A series of antibody Fv variants against a Spirochaetales LIM zinc-binding domain protein

The starting design is an antibody Fv that lies across helices, strands and loops of a LIM zinc-binding domain-containing protein from Spirochaetales. The VH loops supply most of the interface, mixing aromatic packing with salt bridges, while VL meets one edge of the site. All structures and binding outcomes here come from prediction, and none is measured.

Target: MKTLVCDVCKRPIQSPLKDRNYFHIEHRDLCEPCKDQLDMSLKPVMRAKHPFNYEWYQRLVMDSIEKAVSKGRF

Starting design: VH: QVQLVQSGAEVKKPGASVKVSCKASGYKFTYFIINWMRQAPGQGLEWMGWIYVFFGDTKYADKFQGRVTFTLDTSISTAYMELSRLRSDDTAVYYCARHDFLNNTGLDYWGQGTLVTVSS VL: DVVMTQSPLSLPVTLGQPASISCRSSQSVDDDDGYTSLHWYLQKPGQSPQLLIYKISNRASGVPDRFSGSGSGTDFTLKISRVEAEDVGVYYCMQQSFSPSTFGQGTKLEIK

Predicted starting complex, target first:
């Protein structure tokens, strides 16, 4: 299928171009509006005081995405 | 065709500052992290830090803290690295590179490098 | 800081023969979920570095299958099954699990 569907909001992504109008994160595809919501939600996490660990951040991100997939929104 | 194009070589005197640009194309600039590295002549790679383009948040290696500043002009998809109080051991090729942090892909695209020579 | 130590630093190889490069970290950079930030780069003569392997064993786009990565914990290996002339350059391992990100000192692969 040439049309891709955002895993969060379930809306089709017209003329999909990776890293331009959709963003693949692990096994999920996010449209630009949903990617914006994800990145806004990361602001407190990125600025919180804690030991820096990329694996820890990646796990938090994927947990957030999977919750959003379940709800259809962030 | 992701591409990072850096500004040209510079010759500086000790005590000066240098600002290197890194213009991105072929992808949505704001959703990726830009890392900065340098490589002294005949030496290995050294990580200087990153900037998270979406928020402008930065992380600097402790060695460069207080001397380096990363900035952005998102209207032209460009990242900047400024290094101040230059000394002769800052002579190196400086690189920008893209990191798809959320996919943990490492530094998947690199600029061509910018030679900065610091000499009296 | 996590120190990345590569071995050997110089690696002369006959064309068509295998090559192996070791990278050891001063502390574990591995986790249980496969989110290990251990990457390999090749810097060909006169060029910028290019991503070769990410997350220990995943080949970057366009990288031939003669390149493979393996390892866990503190010990990681890059292998080239049959060295070709275009494989000449300096190989770097890198960790990004901990700040600052750190590179190994490099392994120069040459055809002897």

Numbering is sequential along each chain. Binder residues are marked VH or VL, and unmarked residues belong to the target.

The first step changes VH arginine 98 to tyrosine and VL serine 37 to alanine. The arginine forms a salt bridge with target Asp19, and the serine grazes Tyr54 and Glu55. Predicted binding is far weaker, and both substitutions are dropped. The variant cannot be placed reliably on the target. Losing the salt bridge is a plausible cause, but this step does not separate the two changes.

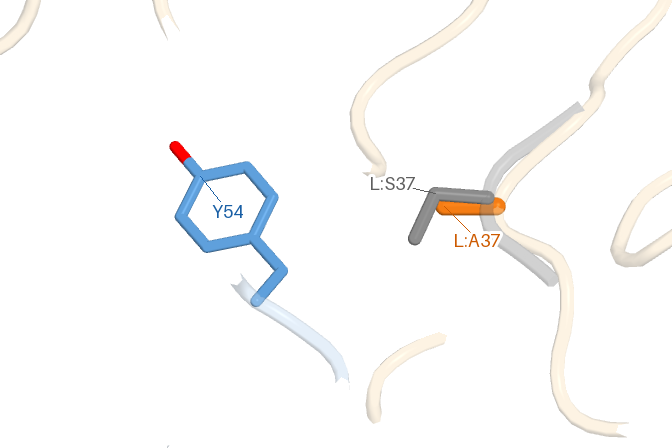
VL serine 37 to alanine near target Tyr54, overlaid on the starting pose, with the old side chain gray, the new one orange and the target blue. Here and below, any dashes link polar atoms that lie close in one sampled model; some don't hold up in repeat predictions, and the text doesn't count them.

Step two changes VH aspartate 57 to tryptophan in CDR-H2, where the aspartate pairs with target Arg47. The modelled interface deteriorates, so the starting design stands. No dependable pose emerges to show new contacts, although a large, rigid indole may simply be hard to accommodate here.

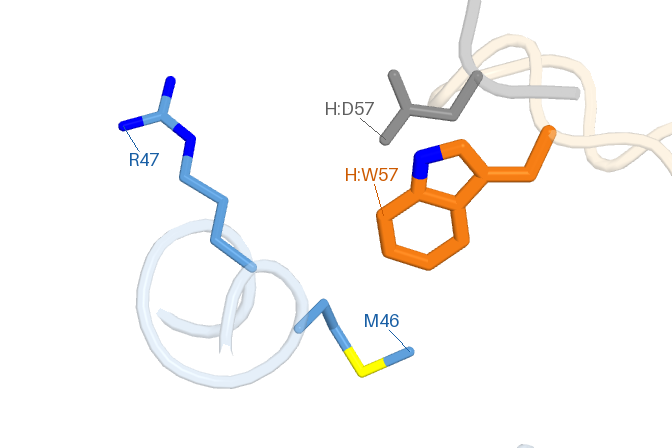
VH aspartate 57 to tryptophan, with target Met46 and Arg47.

Step three changes VL aspartate 31 to arginine. This CDR-L1 aspartate makes a salt bridge with target Arg59 but also lies against the negatively charged Glu55. The substitution is computed to be favorable and gives the best design so far. The arginine rests against Glu55, and several VH contacts rearrange, with VH Tyr52 and VH Phe55 reaching Tyr57 and VH Leu102 reaching Gln58. Relieving repulsion between the carboxylates probably outweighs the lost salt bridge.

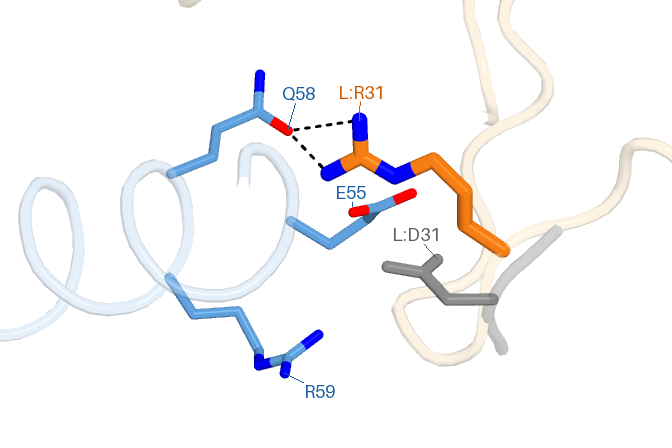
VL aspartate 31 to arginine, with target Glu55, Gln58 and Arg59.

Step four changes VH aspartate 57 to glutamine. In the best design so far, the aspartate only brushes target Met46. Predicted binding is about the same, and the aspartate stays. Glutamine lightly touches Met46 and target Phe52, which suggests that the negative charge contributes little here.

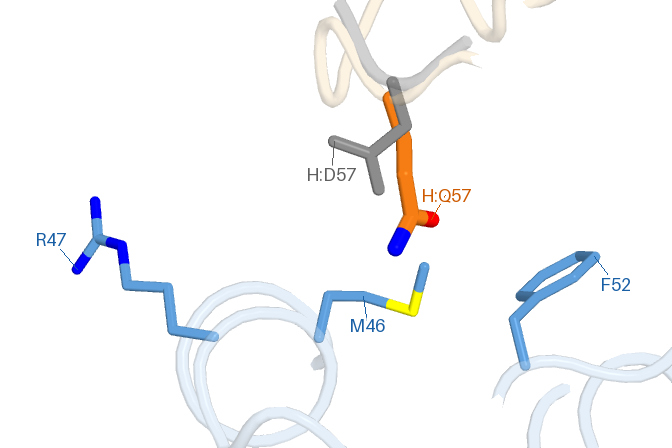
VH aspartate 57 to glutamine, with target Met46, Arg47 and Phe52.

Step five combines VH asparagine 103 to tyrosine with VL arginine 31 to phenylalanine. The asparagine, in CDR-H3, hydrogen bonds to the backbone of target His24 and Glu26, while the arginine lies against Glu55. The modelled interface holds roughly level, and neither change is kept. The binder shifts, bringing the tyrosine against Tyr54 and Tyr57 with a backbone hydrogen bond to Gln58, and the phenylalanine contacts Glu55. New packing may offset the lost bonds.

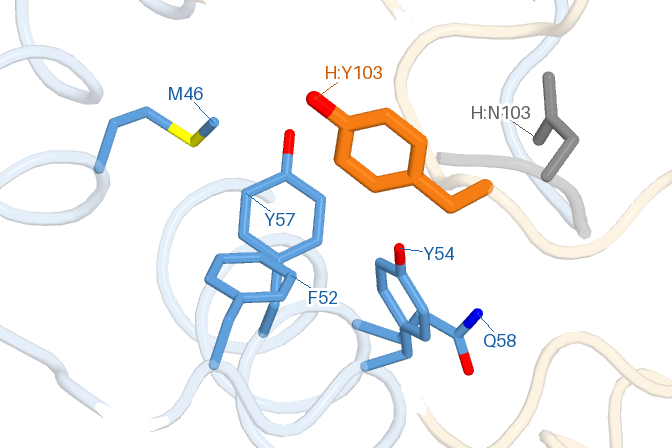
VH asparagine 103 to tyrosine, with the earlier binder overlaid on the new pose near target Tyr54, Tyr57 and Gln58.

Step six pairs VH phenylalanine 55 to histidine with VH asparagine 103 to tyrosine. The phenylalanine sits against target Lys43, Met46 and Tyr57, and the asparagine holds the backbone of His24 and Glu26. This variant is expected to be a weaker binder and is set aside. Histidine keeps Lys43 and Met46 but loses Tyr57, the tyrosine leans on His24 and Ile25 without the hydrogen bonds, and VH Leu102 parts from Gln58. Reduced hydrophobic packing, lost backbone bonds or both could be responsible.

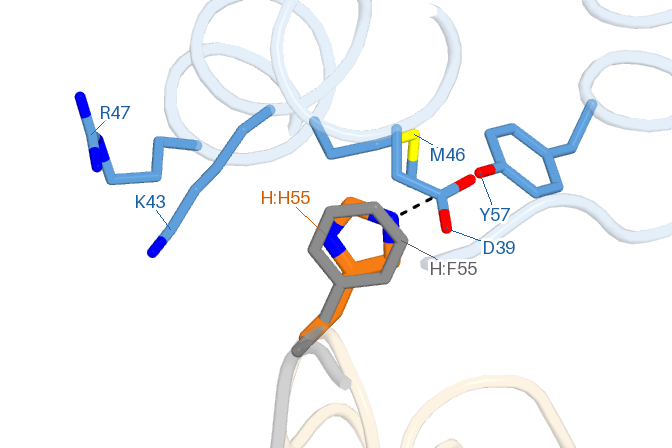
VH phenylalanine 55 to histidine, with target Lys43, Met46 and Tyr57.

Step seven changes VL tyrosine 35 to phenylalanine, removing the hydroxyl from a CDR-L1 ring that touches target Gln58. Predicted binding is essentially unchanged, and the tyrosine remains. Phenylalanine makes the same contact, so the ring appears sufficient.

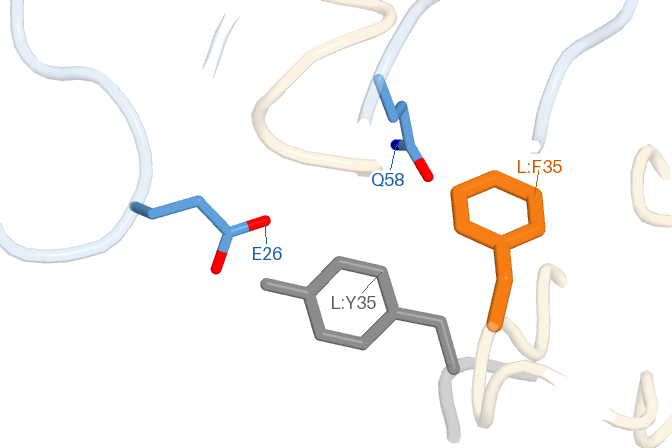
VL tyrosine 35 to phenylalanine, with target Glu26 and Gln58.

Step eight changes VL glutamine 96 to tryptophan in CDR-L3, where the glutamine just reaches target Tyr54. The substitution is computed to be unfavorable and is discarded. Tryptophan finds no consistent target contact, and both VL Tyr35 packing and the VH Leu102 backbone bond to Gln58 disappear. Its bulk may disturb neighboring loops while adding nothing to the interface.

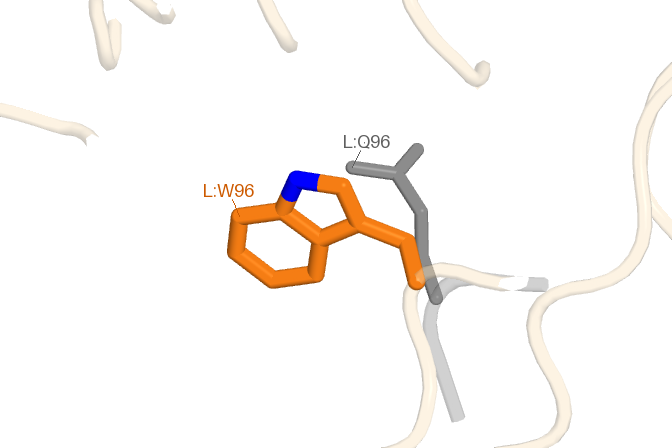
VL glutamine 96 to tryptophan, with the earlier binder overlaid on the new pose.

Step nine changes VH lysine 28 to arginine. This CDR-H1 lysine forms a salt bridge with target Glu32, touches Phe23 and shares a main-chain hydrogen bond with Asp19. The variant is expected to bind about equally well, so lysine is retained. Arginine preserves these interactions and also touches Arg20, suggesting that either long, positive side chain serves.

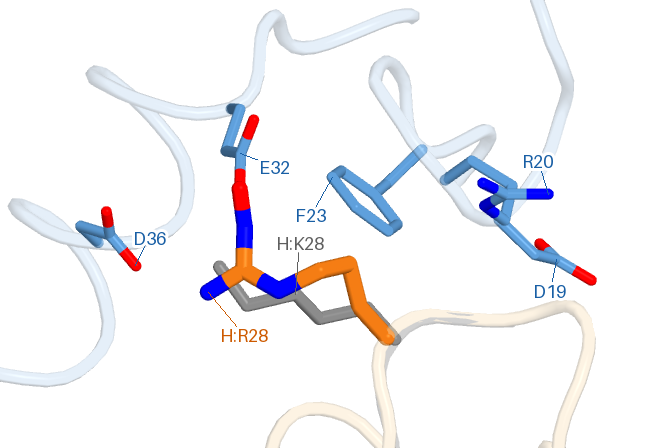
VH lysine 28 to arginine, with target Asp19, Arg20, Phe23 and Glu32.

Step ten changes VH arginine 98 to glutamine at the base of CDR-H3, where the arginine pairs with target Asp19. The modelled interface deteriorates sharply, and arginine stays. The shorter, neutral glutamine has no lasting contact with the target, and VH Leu102 loses its hold on Gln58. Together with the first step, this points to the Asp19 salt bridge as an anchor.

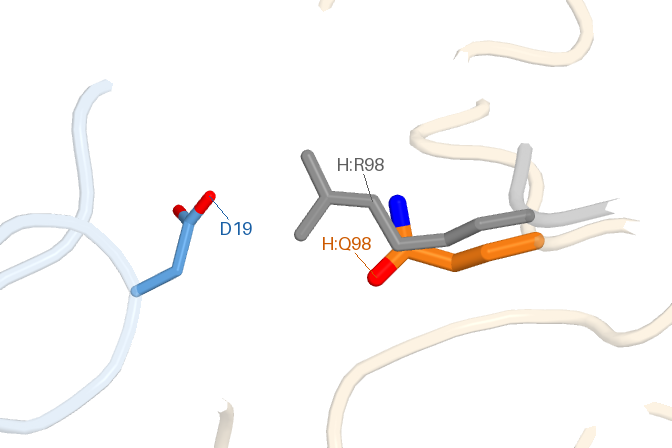
VH arginine 98 to glutamine, with target Asp19.

Step eleven changes VH asparagine 103 to glutamine, lengthening the side chain that bonds to the backbone of target His24 and Glu26. Predicted binding is weaker, and the change is not carried forward. Glutamine keeps only the bond to His24, and the neighboring VH Leu102 loses its backbone bond to Gln58. The extra methylene probably leaves the amide less well aligned with the target strand.

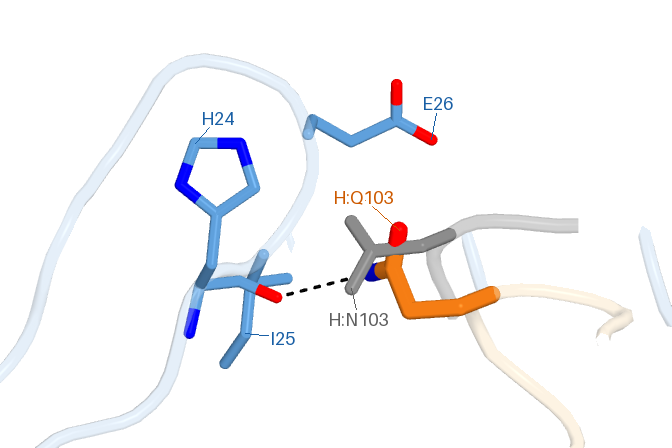
VH asparagine 103 to glutamine, with target His24, Ile25 and Glu26.

Step twelve changes VH tyrosine 52 to phenylalanine and VH phenylalanine 101 to tyrosine. The former contacts target Tyr57, and the latter both Tyr54 and Tyr57. The modelled interface improves, and both substitutions enter the best design so far. VH Phe52 now meets target Phe52 and Tyr54 as well as Tyr57, while VH Tyr101 keeps its predecessor's partners. Moving a hydroxyl from one ring to the other may suit this aromatic patch, though neither substitution can be credited alone.

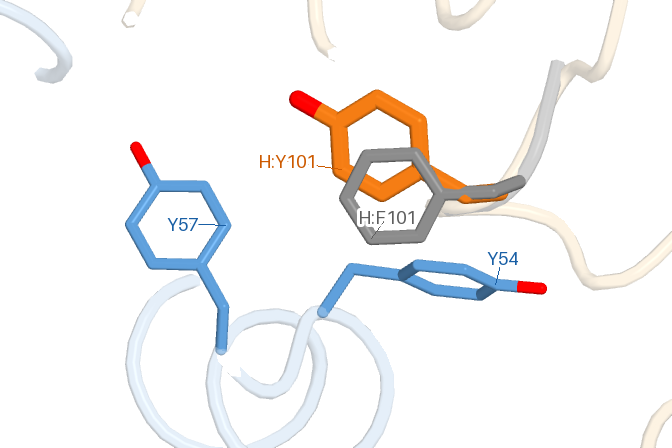
VH phenylalanine 101 to tyrosine, with target Tyr54 and Tyr57.

Step thirteen changes VH phenylalanine 32 to tyrosine in CDR-H1, where the ring rests against target Asp19. The result is expected to be a much weaker binder, so phenylalanine remains. Tyrosine keeps the packing and adds a hydrogen bond to Asp19, so the contacts do not explain the loss. One possibility is that the hydroxyl interferes with the pairing of Asp19 and VH Arg98.

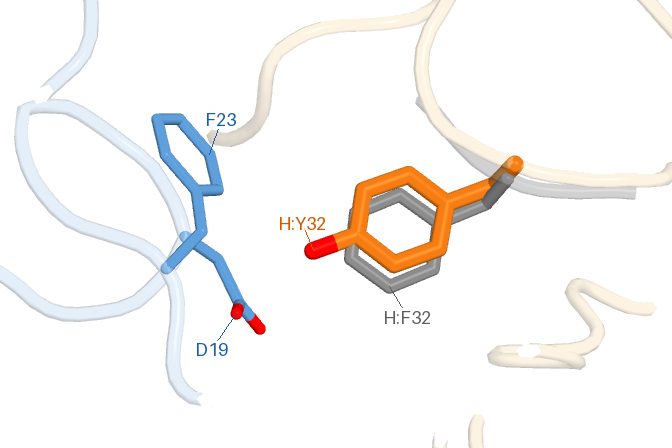
VH phenylalanine 32 to tyrosine, with target Asp19 and Phe23.

Step fourteen changes VH tyrosine 31 to tryptophan. The tyrosine lies against target Phe23 and Lys35 and hydrogen bonds to Asp36. Predicted binding is far stronger, making this the best design so far. Tryptophan retains those interactions and extends over Asp19, Arg20, Asn21, Tyr22 and Glu32. VH Lys28 gains a salt bridge to Asp36, though some contacts lapse, including the VH Asn103 bond to Glu26. The indole probably covers this surface more fully while still donating a hydrogen bond.

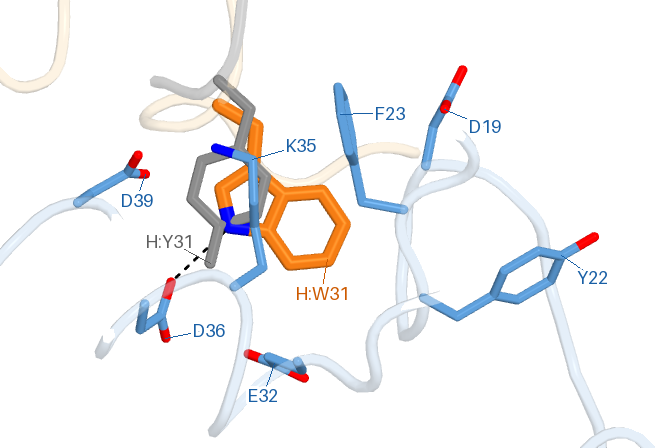
VH tyrosine 31 to tryptophan, with target Asp19, Tyr22, Phe23, Glu32, Lys35 and Asp36.

Step fifteen combines VH aspartate 57 to isoleucine with VL arginine 31 to asparagine. The aspartate now pairs with target Arg47 and touches target Phe52, while the arginine lies along Glu55 and bonds to its backbone. Predicted binding hardly moves, and neither change is adopted. Isoleucine meets Met46, asparagine only skims Glu55, and VL Tyr35 settles against Tyr54, Glu55 and Gln58. Added packing may compensate for the lost polar interactions.

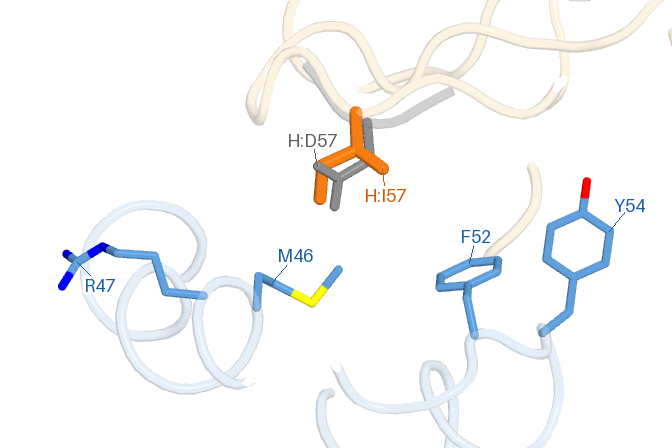
VH aspartate 57 to isoleucine, with target Met46, Arg47, Phe52 and Tyr54.

The best design overall comes from step fourteen and carries VH Trp31, VH Phe52, VH Tyr101 and VL Arg31. Its interface is modelled with confidence, and it is expected to be a far stronger binder than the start.

Final design: VH: QVQLVQSGAEVKKPGASVKVSCKASGYKFTWFIINWMRQAPGQGLEWMGWIFVFFGDTKYADKFQGRVTFTLDTSISTAYMELSRLRSDDTAVYYCARHDYLNNTGLDYWGQGTLVTVSS VL: DVVMTQSPLSLPVTLGQPASISCRSSQSVDRDDGYTSLHWYLQKPGQSPQLLIYKISNRASGVPDRFSGSGSGTDFTLKISRVEAEDVGVYYCMQQSFSPSTFGQGTKLEIK

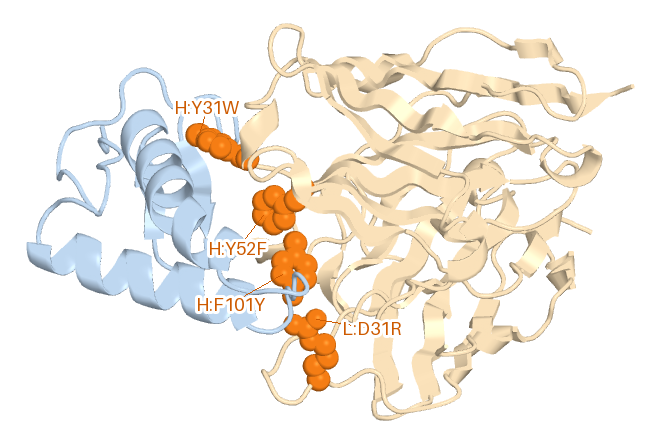
The final complex, with the target pale blue, the binder pale orange and side chains that differ from the start as orange spheres.

Against this target, the predictions favor a firm hold around Asp19 and Phe23: a broad tryptophan at VH 31, a phenylalanine at VH 32 and an arginine at VH 98 to pair with Asp19. Lysine or arginine at VH 28 complements Glu32. The patch around target Tyr54 and Tyr57 suits VH Phe52 and VH Tyr101 together, flanked by the hydrophobic VH Phe55 and VH Leu102. Near Glu55, arginine is favored over aspartate at VL 31, although neutral residues in paired substitutions suggest that avoiding negative charge matters most.

The predictions leave some freedom for moderately sized side chains at VH 57 and for either tyrosine or phenylalanine at VL 35. They disfavor replacing VH Arg98, adding a hydroxyl at VH 32, lengthening the amide at VH 103, and placing tryptophan at VH 57 or VL 96.